Mutating a nanobody against a Thermococcaceae nucleotide-binding protein

The target, a nucleotide-binding protein from Thermococcaceae: MKAIFNTSPLISLGKLGYLDKIFGIFSDVIIPKAVYEEVMVKNDEVSKKIRELVKTGKIKVLEVNAENIPGLHRGEIEAIVLAKINNCWVVLDDLKARKVARGENVKVIGTLGILRLLKDLGLVEFEPKELFKELTKVGFRIKKELFFEILGEQS

The starting binder, a nanobody: EVQLVESGGGVVQPGGSLRLSCAASGFTVDDYVMSWVRQAPGKGPEWVSSIFSNGDIIVYADSVKGRFTISRDNSKNTLYLQMNSLRPEDTALYYCARDKDGGYPGIFDYSSQGTLVTVSS

Computed backbone of the complex, before any changes:
Amino acid sequence: MKAIFNTSPLISLGKLGYLDKIFGIFSDVIIPKAVYEEVMVKNDEVSKKIRELVKTGKIKVLEVNAENIPGLHRGEIEAIVLAKINNCWVVLDDLKARKVARGENVKVIGTLGILRLLKDLGLVEFEPKELFKELTKVGFRIKKELFFEILGEQS
Amino acid sequence: EVQLVESGGGVVQPGGSLRLSCAASGFTVDDYVMSWVRQAPGKGPEWVSSIFSNGDIIVYADSVKGRFTISRDNSKNTLYLQMNSLRPEDTALYYCARDKDGGYPGIFDYSSQGTLVTVSS
Repeated sequence: MKAIFNTSPLISLGKLGYLDKIFGIFSDVIIPKAVYEEVMVKNDEVSKKIRELVKTGKIKVLEVNAENIPGLHRGEIEAIVLAKINNCWVVLDDLKARKVARGENVKVIGTLGILRLLKDLGLVEFEPKELFKELTKVGFRIKKELFFEILGEQS
Repeated sequence: EVQLVESGGGVVQPGGSLRLSCAASGFTVDDYVMSWVRQAPGKGPEWVSSIFSNGDIIVYADSVKGRFTISRDNSKNTLYLQMNSLRPEDTALYYCARDKDGGYPGIFDYSSQGTLVTVSS
């Protein structure tokens, strides 16, 4: 699969230590320049890891010109537009951004969907209760009921 | 109007095989993540398998891995589940479902009515 990543999934997967595992799902990983710049501002361990993956060619950074969309951040807009141009998946967590992408007939998956896919493919192992604690600790916000609906009963 | 219509259920002996079909209308199956789900008597729904758009990714529950095969035929807009080496614990109502929003294996927005599979001597 080819996918365009927004900031939130990169940060969450990076903080969980699963960022290298996404290459077991995606043969091509692209991030918009706006997302790359946003990640680099944090200057943390996730930023270092993303910089390495870009330097080695495992992640591509692409620029795109796109009109602003009310209520969306620049990274979300660029991710949706790049996914449409490339006829591929976009990775988004924000509900408004996901709705906009669906309205453009762009295929959407979120961080929780990626985590479930990593588990189902045997690329990672986790207990759902412990993962919920870790996601909350790293700042990912999701209703507990939705989390366990996606990850709690899945195999 | 979105519809999913399944068929192919029945009674089979342990070790037997069945093939389930799920014909879709109102949308293109290749554009969505499609799933098979089963519900055994007195139990909640259990996810069985999913197939991603374009068929790039296929995943199975551990309980069926190596015995079941999910597939689709885009020319017939139909999803399939080939079930081999069936066991009594595979007895359930089987239905197909479409993922609402790509939150894999996600919240379904449409599902079929279900077809009963009974595995018994």

Residues are numbered sequentially along each chain, not by an antibody scheme. The site on the target combines nonpolar residues, including Met1, Trp89, Ile109 and Leu117, with charged helical residues such as Arg98, Arg102, Arg116 and Asp120. Every structure and outcome here is computed, and none has been confirmed by experiment. Each trial makes one mutation in the best design so far and is compared with that design.

Is glycine 102 to tyrosine likely to strengthen binding? Yes, it is predicted to, and the mutation is kept. Glycine only grazes target Trp89 and Val108, whereas tyrosine lies against target Arg116 and Leu117. Covering this helical surface with a ring probably outweighs a lost contact between binder Ser53 and target Lys107.

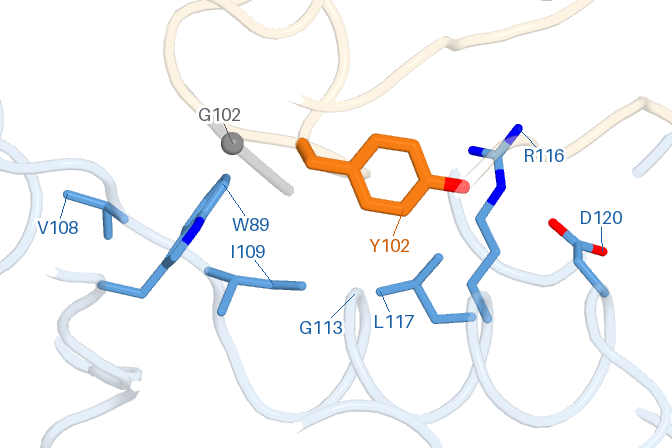
Glycine 102 to tyrosine, with the old residue gray, the new one orange and target residues, including Arg116 and Leu117, blue. Each close-up shows one of several predicted models, with close polar atoms joined by dashes; the text goes by what most predictions agree on, which may be fewer bonds.

With proline 105 changed to tyrosine, does predicted binding drop? No, it climbs, and the mutation is carried forward. Proline touches target Leu146. In a shifted pose, tyrosine rests on target Gly113, Arg116 and Leu117 and hydrogen-bonds to Asp120, suiting a ring with a polar tip. Binder Tyr102 moves to target Arg98, Lys99 and Arg102, so the gain may come from both tyrosines.

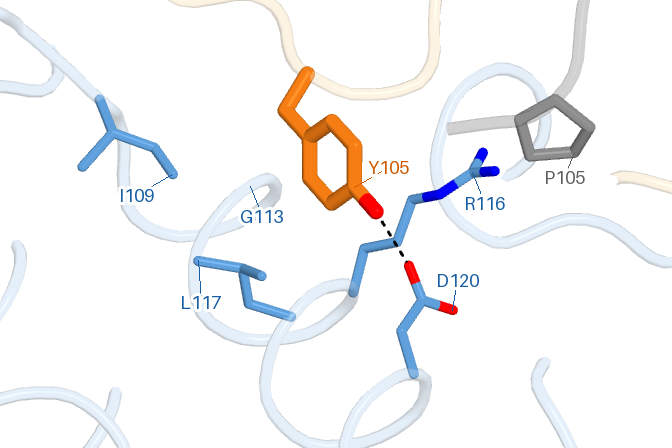
Proline 105 to tyrosine near target Gly113, Arg116, Leu117 and Asp120, with the old binder laid onto the new pose.

Is binding preserved on changing tyrosine 102 to glycine? No, it is predicted to be reduced, so tyrosine stays. Glycine keeps the backbone hydrogen bond to target Arg98 but cannot replace the ring's packing against Arg98, Lys99 and Arg102. Binder Gly103 also loses its backbone bond to target Arg98.

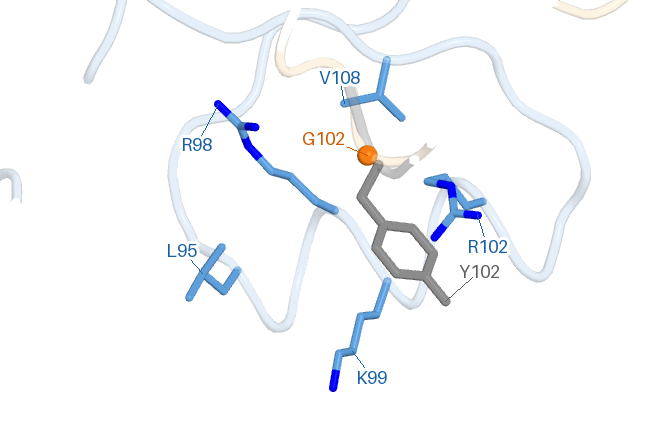
Tyrosine 102 to glycine beside target Arg98, Lys99 and Arg102.

How does isoleucine 107 to asparagine change affinity? It is expected to lower it, and isoleucine stays. Isoleucine sits against target Glu149 and Ile150, while asparagine, in a shifted pose, only brushes target Arg102. A polar amide is probably a poor substitute for that nonpolar packing.

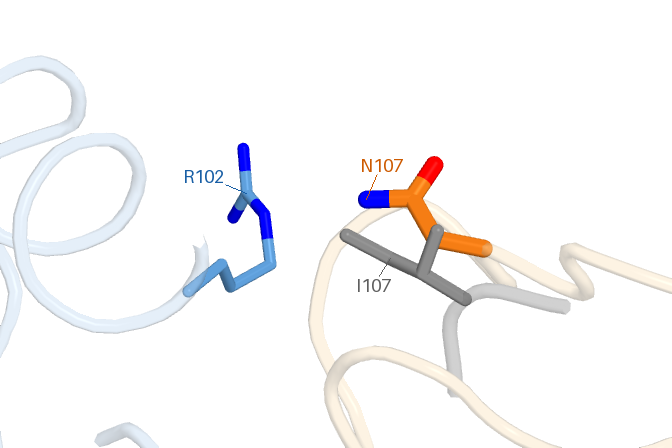
Isoleucine 107 to asparagine near target Arg102, with the old binder laid onto the new pose.

Is isoleucine 57 to methionine likely to strengthen binding? No, it is predicted to weaken it, and is set aside. Both side chains touch target Met1, but methionine trades target Leu117 for Ile25 and Leu121. The compact, branched isoleucine may fit better than a longer, flexible chain.

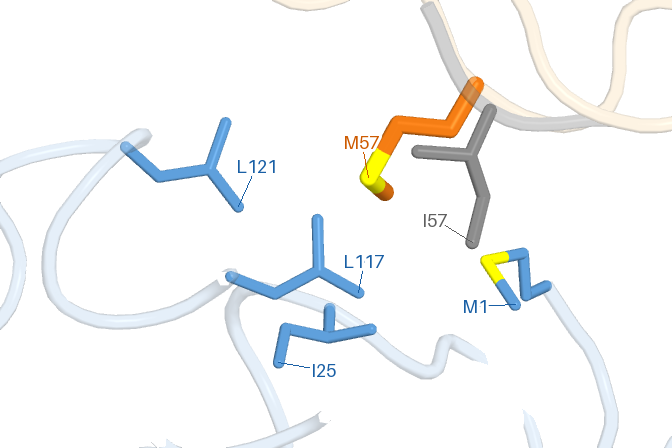
Isoleucine 57 to methionine among target Met1, Ile25, Leu117 and Leu121.

Judge glycine 103 to valine: does predicted binding drop? Yes, sharply, and glycine stays. Valine reaches target Ile109 but gives up glycine's backbone hydrogen bond to target Arg98, and binder Tyr102 loses its own bond to that arginine. A branched side chain may prevent the loop shape these bonds require.

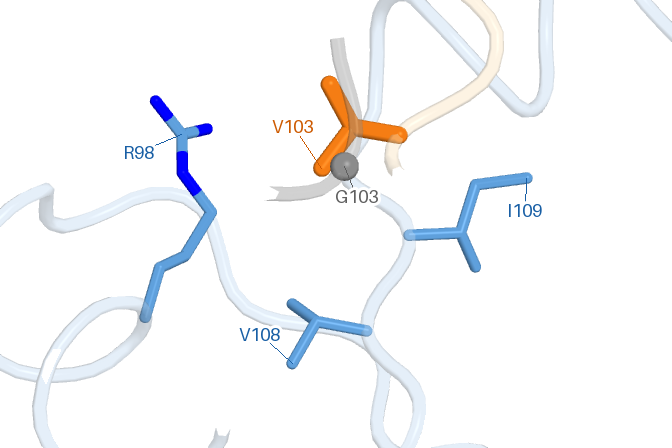
Glycine 103 to valine near target Arg98, Val108 and Ile109.

Is binding preserved with glycine 103 to tyrosine? No, the prediction is a large reduction, and the mutation is discarded. Tyrosine lies against target Arg98, Ile109 and Gly110 and hydrogen-bonds to the target backbone at Asp93 and Val108. These additions apparently cannot make up for the backbone bonds to target Arg98 lost at binder positions 102 and 103.

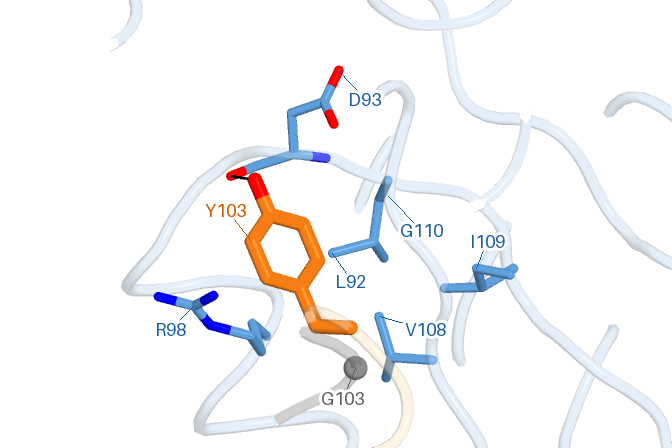
Glycine 103 to tyrosine with target Asp93, Arg98, Val108, Ile109 and Gly110.

How does glycine 103 to isoleucine change affinity? It greatly lowers modelled affinity, so glycine remains. Isoleucine touches target Arg98 but lacks the backbone hydrogen bond to it. With no contact changes evident elsewhere, that bond, or the backbone freedom of glycine, is the likeliest explanation.

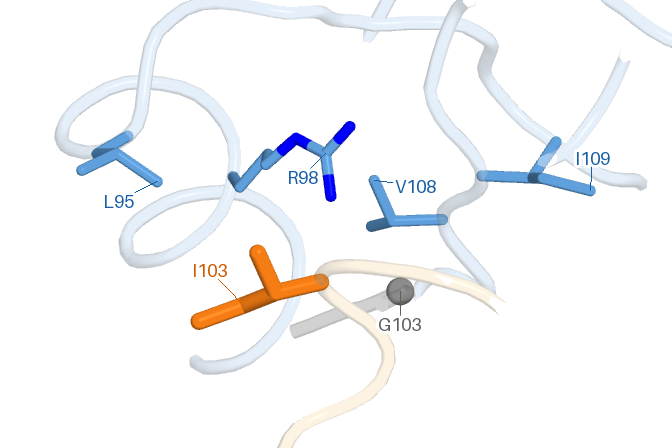
Glycine 103 to isoleucine beside target Leu95, Arg98, Val108 and Ile109.

Is serine 53 to tryptophan likely to strengthen binding? Yes, the predicted gain is large, and this becomes the best design so far. Serine touches only target Lys107, while the broad indole ring spans Lys107 and Trp89. Binder Asp56 and Ile57 also settle against target Trp89, suggesting that a snug cluster forms around it.

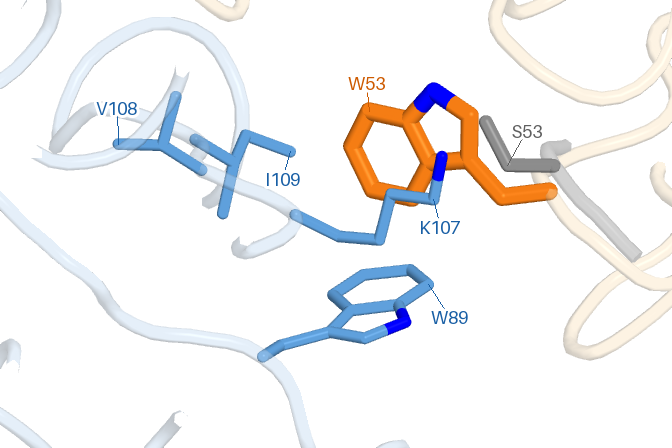
Serine 53 to tryptophan beside target Trp89 and Lys107.

With glycine 106 changed to alanine, does predicted binding drop? Yes, steeply, and glycine is retained. Glycine skims target Arg116 and Glu149, whereas alanine presses on Glu149 and Ile150. The pose shifts, and binder Asp56 loses target Met1 and Trp89. Even one methyl group seems enough to disturb the fit elsewhere.

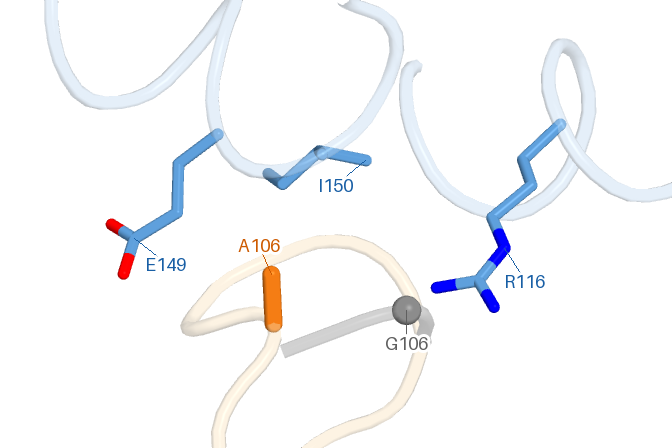
Glycine 106 to alanine near target Arg116, Glu149 and Ile150.

Is binding preserved with isoleucine 57 to tyrosine? No, it is predicted to be much reduced, so isoleucine stays. Tyrosine leaves target Met1, Trp89 and Leu117 for Ile25 and Leu121, hydrogen-bonding to the Ile25 backbone. The pose moves, and binder Tyr102 loses its bond to target Arg98. The ring is probably too large for isoleucine's niche.

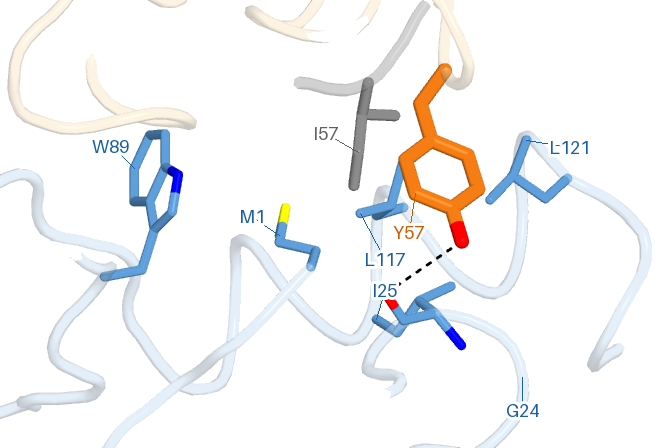
Isoleucine 57 to tyrosine among target Met1, Ile25, Trp89, Leu117 and Leu121.

How does aspartate 56 to glutamate change affinity? It is expected to lower it considerably, and aspartate stays. Aspartate nestles against target Met1 and Trp89 and hydrogen-bonds to the latter, while glutamate scarcely reaches Met1. The charge is unchanged, so the extra carbon probably misplaces the carboxylate.

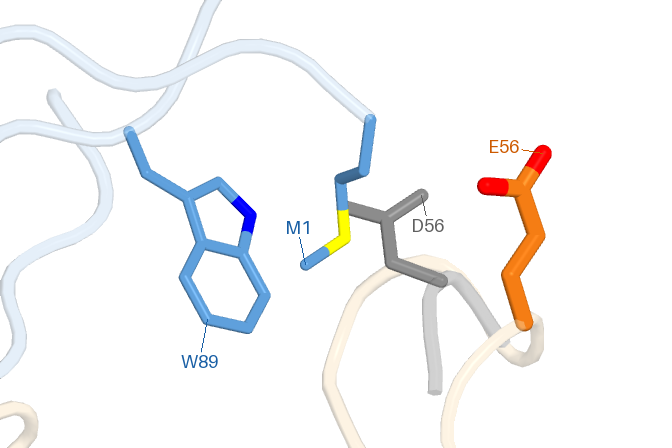
Aspartate 56 to glutamate beside target Met1 and Trp89.

Is glycine 103 to phenylalanine likely to strengthen binding? No, predicted binding is far weaker, and the mutation is dropped. Phenylalanine contacts a broad target patch, including Leu92, Leu95 and Ile109, and forms backbone hydrogen bonds with Val108 and Gly110. Yet binder positions 102 and 103 lose their backbone bonds to target Arg98, which appear to matter more.

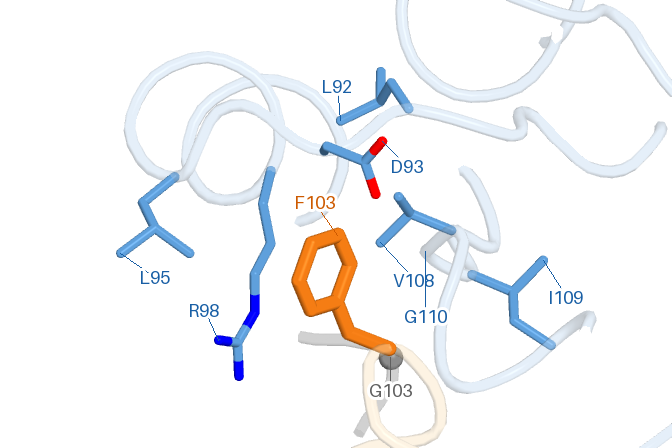
Glycine 103 to phenylalanine with target Leu92, Leu95, Arg98, Val108, Ile109 and Gly110.

Judge tyrosine 105 to isoleucine: does predicted binding drop? Yes, by a wide margin, so tyrosine remains. Isoleucine touches target Ile150 and bonds through its backbone to Arg116, but forfeits the packing against Gly113, Arg116 and Leu117 and has no hydroxyl for Asp120. Binder Tyr104 takes over much of that patch while leaving target Arg98, apparently a poor exchange.

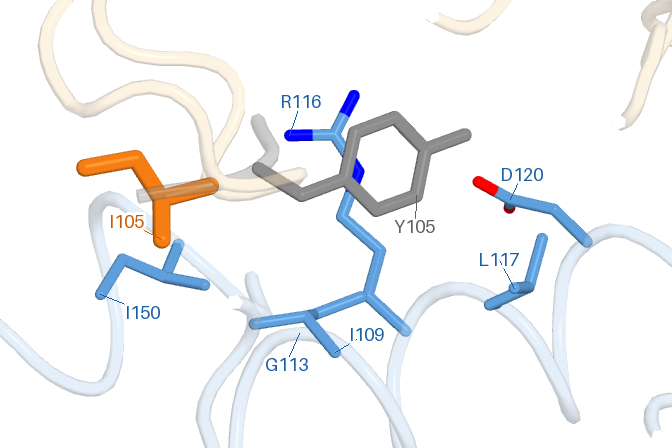
Tyrosine 105 to isoleucine near target Gly113, Arg116, Leu117, Asp120 and Ile150.

Is binding preserved with aspartate 101 to glutamate? No, computed binding is greatly reduced, and aspartate is kept. Aspartate forms a salt bridge with target Arg102, whereas glutamate only grazes Arg98 and Arg102. Binder Tyr102 also loses its bond to target Arg98, suggesting that the longer chain unsettles the loop.

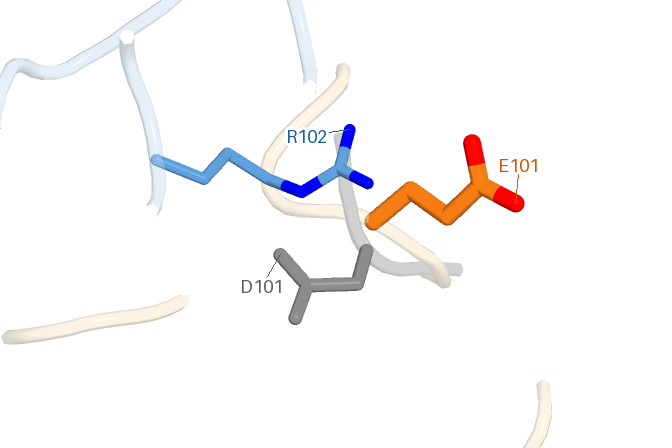
Aspartate 101 to glutamate beside target Arg102.

How does aspartate 101 to serine change affinity? It lowers predicted affinity, though less than glutamate does, and aspartate stays. Serine still touches target Arg102, but a hydrogen bond replaces the salt bridge. A short polar side chain seems to preserve the fit, with negative charge adding further benefit.

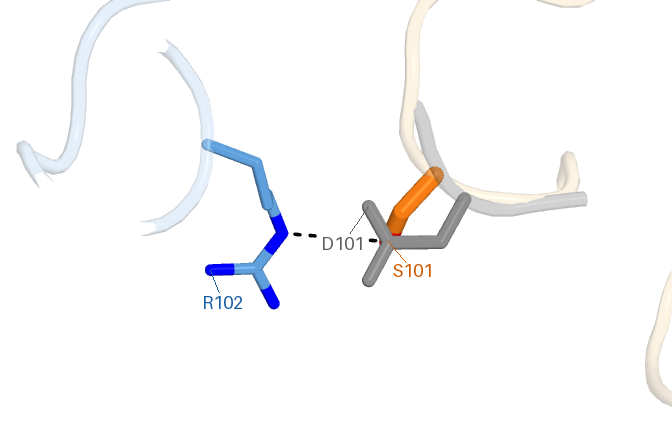
Aspartate 101 to serine beside target Arg102.

Is tryptophan 53 to proline likely to strengthen binding? No, it is expected to weaken it, and tryptophan remains. Proline touches target Trp89 but not Lys107. Binder Asp56 gains a salt bridge to that lysine, yet both it and binder Ile57 stop packing against target Trp89. Serine and proline each reach one partner, so tryptophan's advantage probably lies in spanning both.

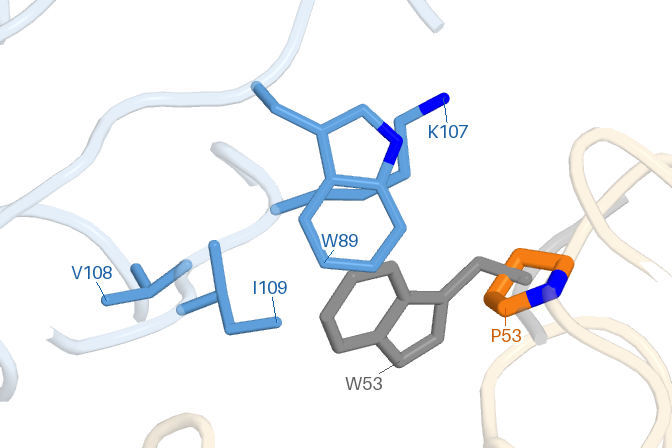
Tryptophan 53 to proline near target Trp89 and Lys107.

The best design overall combines glycine 102 to tyrosine, proline 105 to tyrosine and serine 53 to tryptophan. It is predicted to bind far better than the start, with a confidently modelled interface.

Its sequence: EVQLVESGGGVVQPGGSLRLSCAASGFTVDDYVMSWVRQAPGKGPEWVSSIFWNGDIIVYADSVKGRFTISRDNSKNTLYLQMNSLRPEDTALYYCARDKDYGYYGIFDYSSQGTLVTVSS

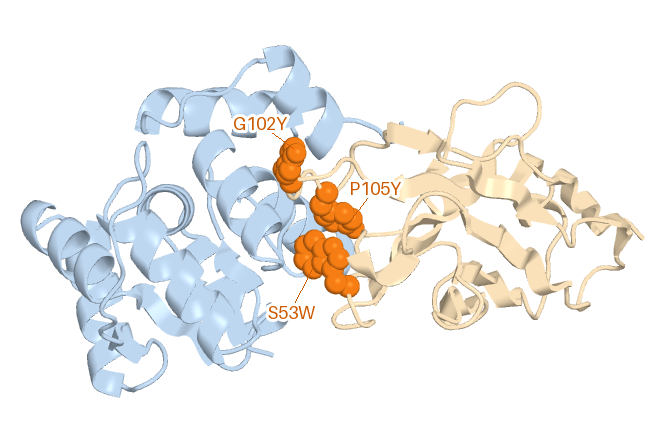
The final complex, with the target pale blue, the binder pale orange and side chains that differ from the start as orange spheres.

Around target Trp89, the predictions favor a binder with broad, aromatic Trp53, short, hydrogen-bonding Asp56 and compact, nonpolar Ile57. Along the target helix bearing Arg98 and Arg102, they favor binder Asp101 for its salt bridge, Tyr102 for its packing and Gly103 for its backbone hydrogen bond. Binder Tyr105 supplies a ring and hydroxyl for target Arg116, Leu117 and Asp120, and binder Ile107 supplies nonpolar contact with target Ile150.

The predictions argue against adding side chains at binder positions 103 and 106, lengthening the acids at 56 and 101, or placing a longer residue at 57. They also disfavor removing the aromatic rings at 53, 102 and 105 or making 107 polar. Extra contacts appear to be a poor bargain when they cost the backbone bonds to target Arg98.